Interviewer: The target is the DNA-directed RNA polymerase subunit Rpo11, with this sequence: MKISNFMEISVVKKDDKTLLLEFKDESFTLTNVLREFLFKDENVLEAADFQEHPLLENPKLWVKVEKGSPITALKKAARNALKEVEQLKKEVEKTLG

The starting binder is a nanobody of 119 residues: QVQLAETGGGLVQPGGARTLSCAASESIVGVPILGWYRQAPGKPRELVAEIGTALRTAYGDSLKGRFTISRDNAANTVNLQMNNLAPEDTALYYCNAQRFVRGELQAYWGQGTQVTVSS

Where do the two meet?

Designer: The target site spans helix residues R35, E36 and F39, a loop including D41, E42 and V44, and strand residues such as L45, E46, F50 and W62. The nanobody's CDR2 faces F39 through E46, while CDR1 and CDR3 both reach W62. Numbering runs sequentially along each chain, without an antibody scheme. All structures and outcomes here are computed, so they are plausible predictions that no measurement has verified.

Interviewer: Each candidate is compared with the parent, the best design so far. What happens with I51→T and G52→L in CDR2, plus G103→A in CDR3?

Designer: Predicted affinity is far lower, and the model cannot place the binder reliably. In the parent, I51 and G52 just graze target L45, and G103 makes a backbone hydrogen bond to target E52. Leucine may crowd a space that suits glycine, but the three swaps share the result.

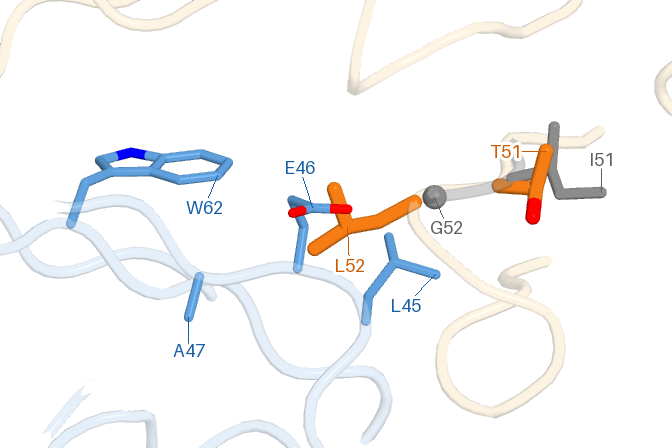
G52→L and I51→T on the parent's pose near target L45, E46 and W62, with old side chains gray, new ones orange and target residues blue. Here and below, any dashes link polar atoms that lie close in one sampled model; the text follows the consensus of the predictions, so the two can differ.

Interviewer: What about T53→N alone, in CDR2?

Designer: That swap is predicted to be very harmful. T53 rests against target E46 and hydrogen-bonds to it through both backbone and side chain. Asparagine can also donate hydrogen bonds, yet no dependable pose emerges, so threonine's short, branched shape probably matters.

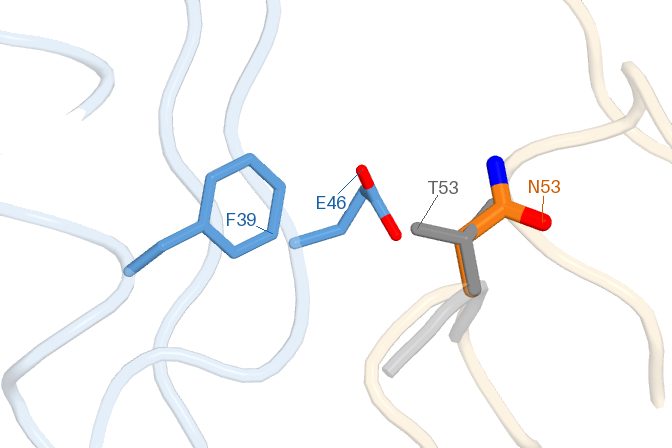
T53→N on the parent's pose, beside target F39 and E46.

Interviewer: And T53→Y?

Designer: Predicted affinity decreases sharply, with no settled pose. Tyrosine keeps a hydroxyl but carries it at the end of a large ring, presumably too far out to reproduce threonine's bond to target E46.

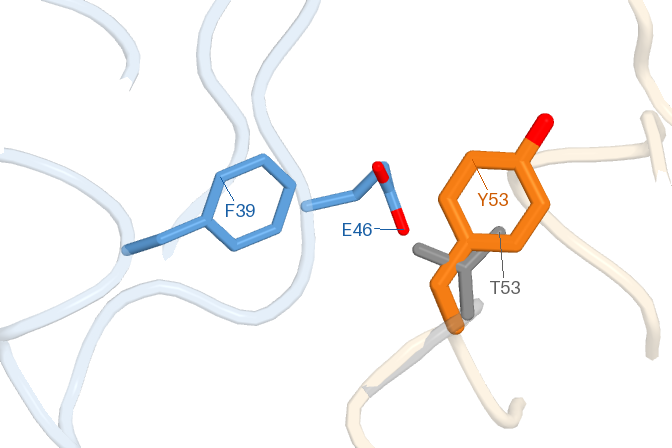
T53→Y overlaid on the parent's pose, with target F39 and E46.

Interviewer: How does G103→K fare in CDR3?

Designer: Predicted affinity is much lower. Lysine might seem a good partner for target E52, which the glycine backbone bonds to, but the complex becomes uncertain. I infer that a long, charged side chain fits poorly at this point in the loop.

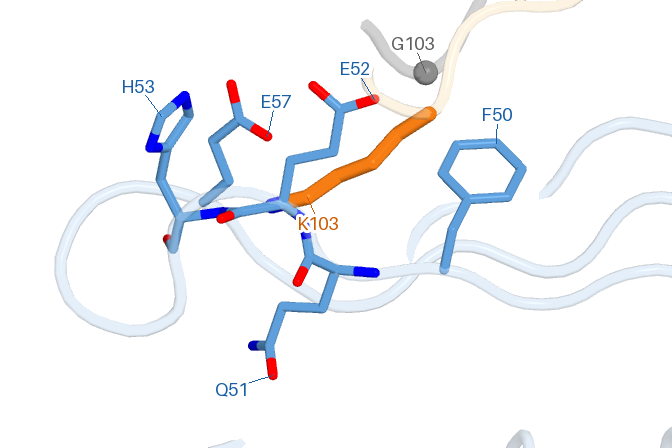
G103→K on the parent's pose, near target F50, E52 and E57.

Interviewer: Suppose T53→V comes with G103→M and L105→I.

Designer: Together they are predicted to be severely harmful, leaving no trustworthy pose. Valine lacks the hydroxyl that T53 offers target E46, methionine adds bulk near target E52, and isoleucine reshapes a side chain lying against target W62. Any of these could contribute.

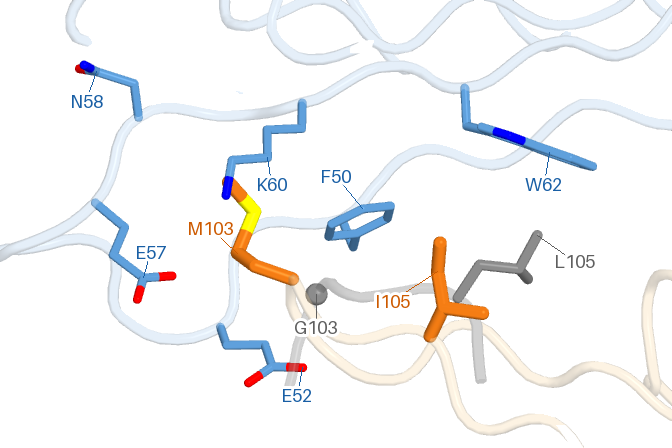
G103→M and L105→I on the parent's pose, near target F50, E52 and W62.

Interviewer: What do I51→P, R56→Y and L105→D do?

Designer: Predicted affinity decreases steeply, and the binder's placement is unresolved. The parent's R56, in CDR2, hydrogen-bonds to the backbone of target F39, D41 and V44, an arrangement tyrosine is unlikely to copy. Proline also constrains the CDR2 backbone, and aspartate replaces a hydrophobic partner of target W62 with a charge. Their effects can't be separated.

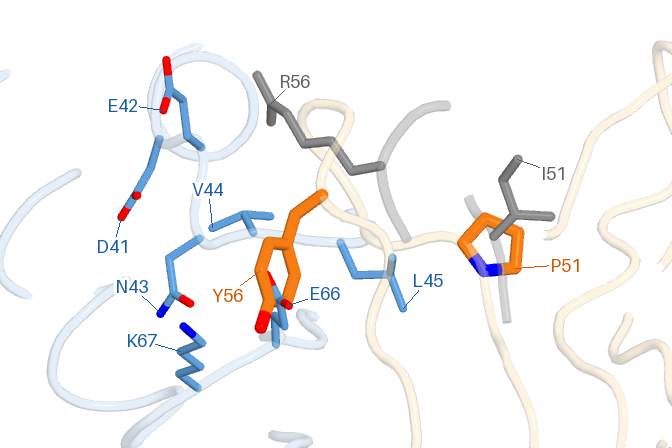
R56→Y and I51→P on the parent's pose, near target D41, E42, V44 and L45.

Interviewer: Take G52→S and T57→K in CDR2, with F100→L in CDR3.

Designer: For this candidate, predicted affinity is far lower. The binder's G52 and T57 only brush the target, whereas F100 lies against target A48, F50 and W62. Losing its ring is a plausible cause, but with three swaps and no reliable structure, that remains a guess.

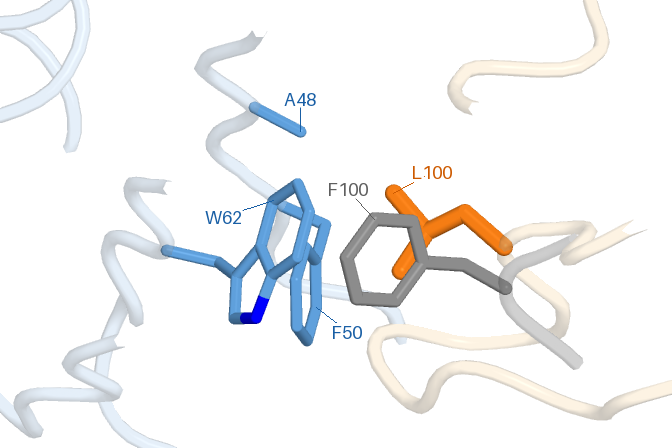
F100→L on the parent's pose, facing target A48, F50 and W62.

Interviewer: And I51→Q, R56→S and G103→I?

Designer: The combination is predicted to be strongly harmful, and no convincing pose results. Serine is probably too short to span the target backbone groups that R56 reaches. However, the candidate also makes binder position 51 polar and position 103 bulky, so R56 is not tested alone.

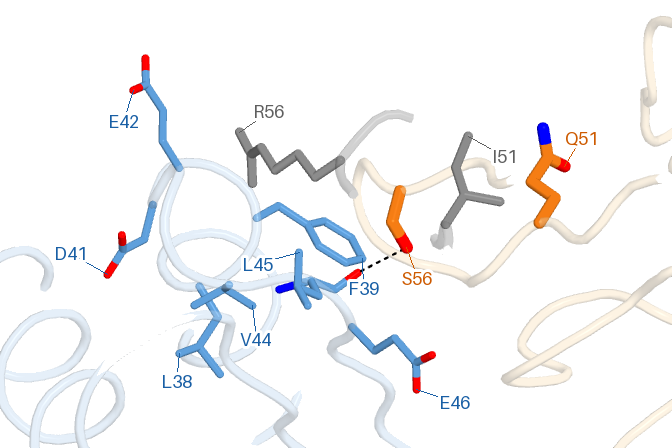
R56→S and I51→Q near target F39, D41, V44 and L45.

Interviewer: What about P32→L in CDR1, with G103→S and Q106→V in CDR3?

Designer: Predicted affinity increases, and this candidate becomes the parent. Where P32 touched target E46, L32 lies against target A48 and W62, a natural setting for a hydrophobic side chain. S103 gives up the backbone bond to target E52 and only skims that residue and target F50, E57 and K60. Neither Q106 nor V106 has a lasting contact. Elsewhere, the binder's R56 loses its packing on target E42, and F100 on target A48. Leucine's new contacts may explain the gain, but no swap is isolated.

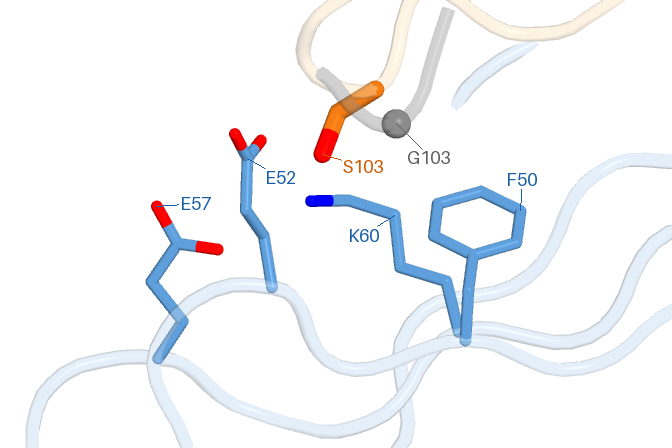
G103→S among target F50, E52, E57 and K60.

Interviewer: From that parent, how does A58→D do in CDR2?

Designer: Predicted affinity is much lower, with no credible pose. A58 sits against target E66, so aspartate would bring one negative charge up to another. Repulsion is a likely reason, perhaps along with the extra size.

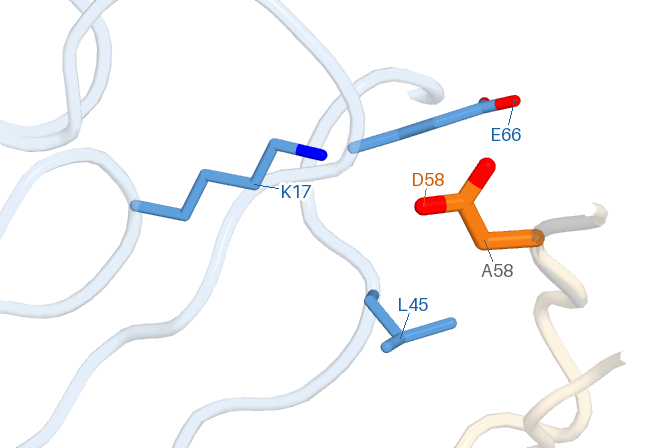
A58→D on the parent's pose, near target K17, L45 and E66.

Interviewer: And A54→R, also in CDR2?

Designer: This swap is predicted to be helpful, and it is carried forward into the new parent. Alanine touched only target F39. Arginine keeps that contact and reaches along the helix to form a salt bridge with target E36. It also approaches the positive target R35, but the bridge apparently outweighs that cost. In CDR3, S103 now settles against target K60.

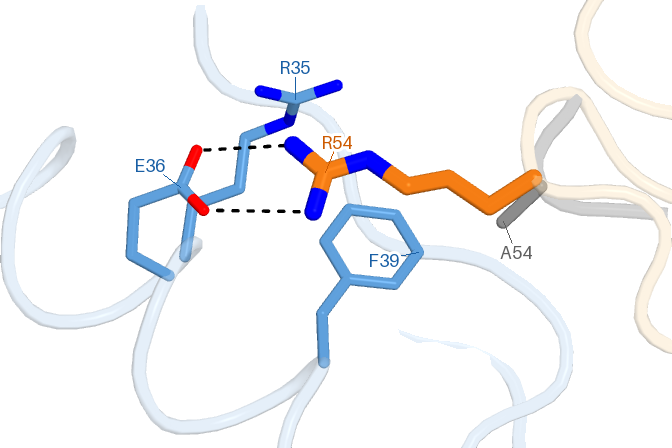
A54→R beside target R35, E36 and F39.

Interviewer: What comes of R54→N with R102→H and S103→A in CDR3?

Designer: Predicted affinity decreases greatly. N54 still touches target F39 but has no bridge to target E36. A103 rests on target F50, giving up the hydrogen bond and packing that serine has with target K60, and the binder's F100 loses a contact with target L20. H102 does gain a hydrogen bond to target E52, which R102 hardly touched, but that evidently doesn't compensate for the combined losses.

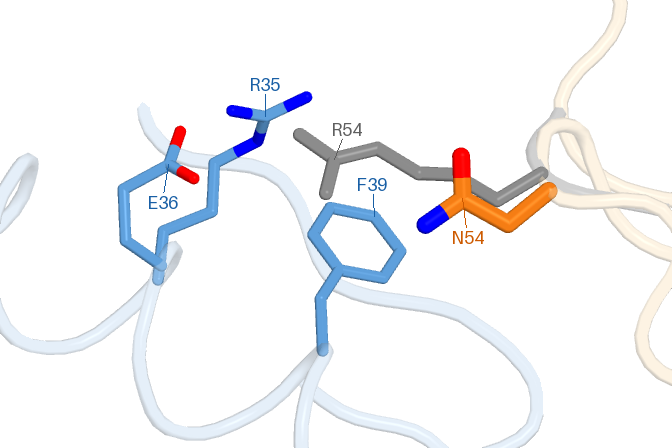
R54→N beside target R35, E36 and F39.

Interviewer: How about F100→R by itself?

Designer: It is predicted to be very harmful, and the pose becomes uncertain. In this parent, F100 nestles against target L20, F50 and W62. That hydrophobic patch suits an aromatic ring, whereas arginine would probably bury a charge there, close to the positive target K60.

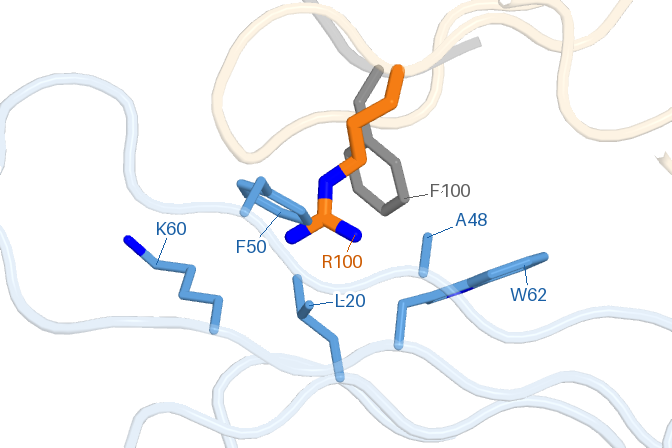
F100→R on the parent's pose, near target L20, F50, K60 and W62.

Interviewer: Moving to CDR1, what does I33→D do?

Designer: Predicted affinity is far lower. Isoleucine fits against target L45, E46 and W62. Aspartate loses all that packing and forms a salt bridge with target K64 instead. The binder's S103 also rearranges, trading its packing on target K60 for contact with target F50 and hydrogen bonds to E57 and K60. The new polar contacts seem a poor exchange for isoleucine's hydrophobic fit.

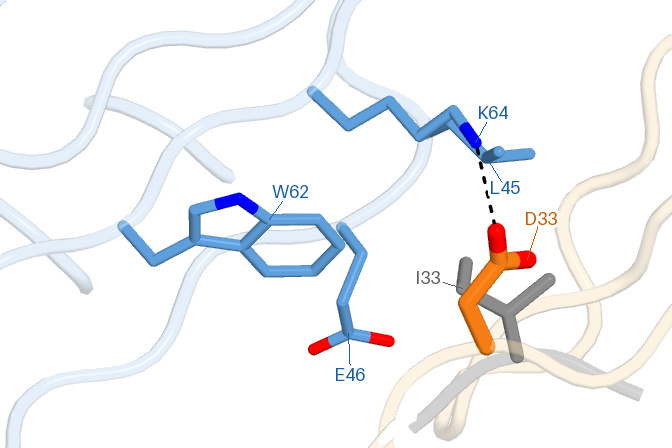
I33→D among target L45, E46, W62 and K64.

Interviewer: And the opposite charge, I33→K?

Designer: Here too predicted affinity decreases sharply, and the model finds no stable placement. Lysine might be repelled by target K64, but since both charges fare badly, the simpler inference is that this position needs a nonpolar side chain.

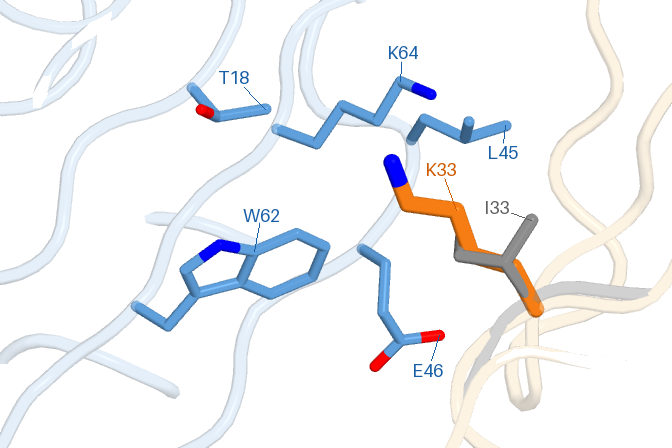
I33→K on the parent's pose, near target L45, E46, W62 and K64.

Interviewer: What happens with T53→D?

Designer: Predicted affinity is lower. D53 keeps the backbone hydrogen bond to target E46 but loses threonine's side-chain bond and packing, and sets a negative charge beside the glutamate. Meanwhile, the binder's S103 shifts its packing from target K60 to F50. Charge can't be the whole story, since neutral asparagine and tyrosine cause larger drops from their own parent. What fits all three is the loss of a well-placed hydroxyl on a compact side chain.

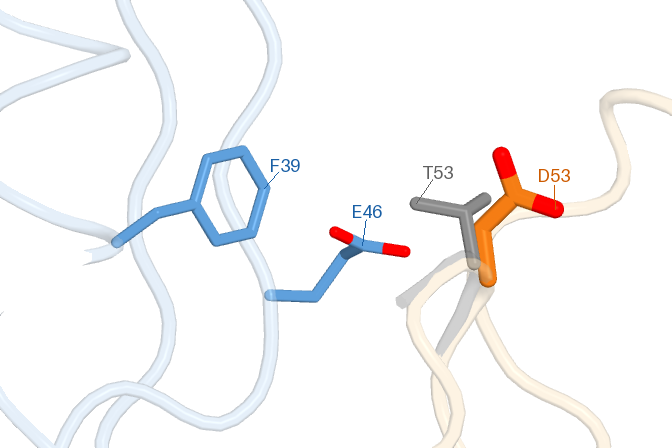
T53→D beside target F39 and E46.

Interviewer: What about L32→N, R54→L and F100→L together?

Designer: They are predicted to be highly harmful. N32 touches target E46 in place of A48 and W62. L54 keeps target F39 but cannot form the bridge to E36, and L100 keeps target F50 while losing L20 and W62. The binder's R56, R102 and S103 pick up packing on target E42, E52 and F50, respectively, while A58 leaves target E66. Reduced coverage of W62 and the missing bridge may both matter.

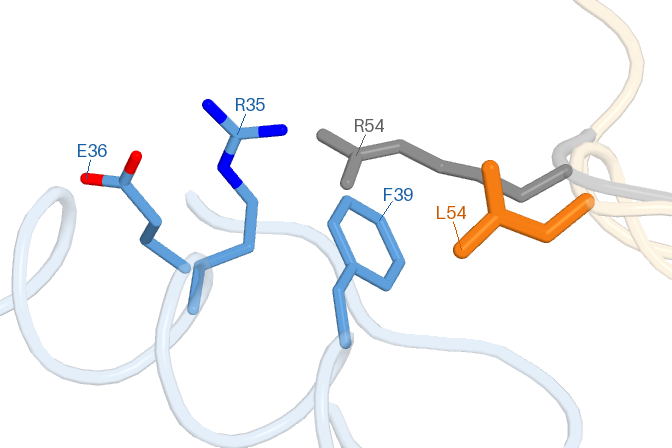
R54→L beside target R35, E36 and F39.

Interviewer: Which design comes out best overall?

Designer: The one carrying P32→L, A54→R, G103→S and Q106→V. Its predicted affinity is far higher than that of the start, and its interface is modelled with confidence. Its sequence is: QVQLAETGGGLVQPGGARTLSCAASESIVGVLILGWYRQAPGKPRELVAEIGTRLRTAYGDSLKGRFTISRDNAANTVNLQMNNLAPEDTALYYCNAQRFVRSELVAYWGQGTQVTVSS

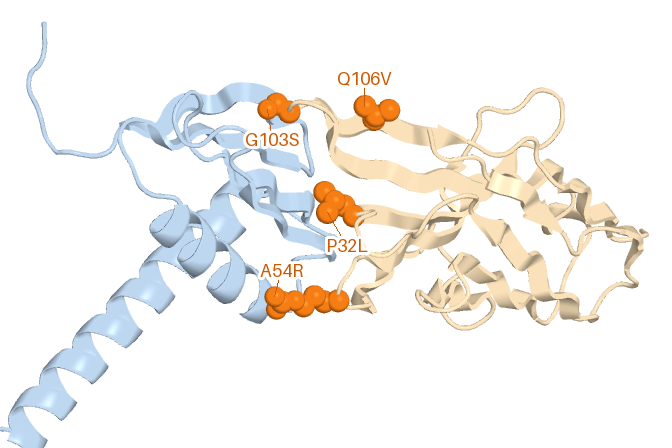
The whole final complex, with the target pale blue, the binder pale orange and side chains that differ from the start as orange spheres.

Interviewer: So what does this target want from a binder?

Designer: The predictions favor hydrophobic cover around target W62, supplied by the binder's L32, I33, F100 and L105. Single swaps support keeping position 33 nonpolar and position 100 uncharged, with phenylalanine reaching target L20 and F50 as well.

In CDR2, they favor threonine at 53 for hydrogen bonds to target E46, and arginine at 54 to lie on target F39 and pair with E36. The binder's E50 retains a salt bridge to target K64, and R56 retains its bonds to the target backbone, though neither is tested alone. Position 103 seems to suit a small residue, with serine able to bond to target K60.

They disfavor charges on the hydrophobic patch, even when a salt bridge forms, as well as acids at binder positions 53 and 58, which face target glutamates, and long or bulky side chains at 53 and 103.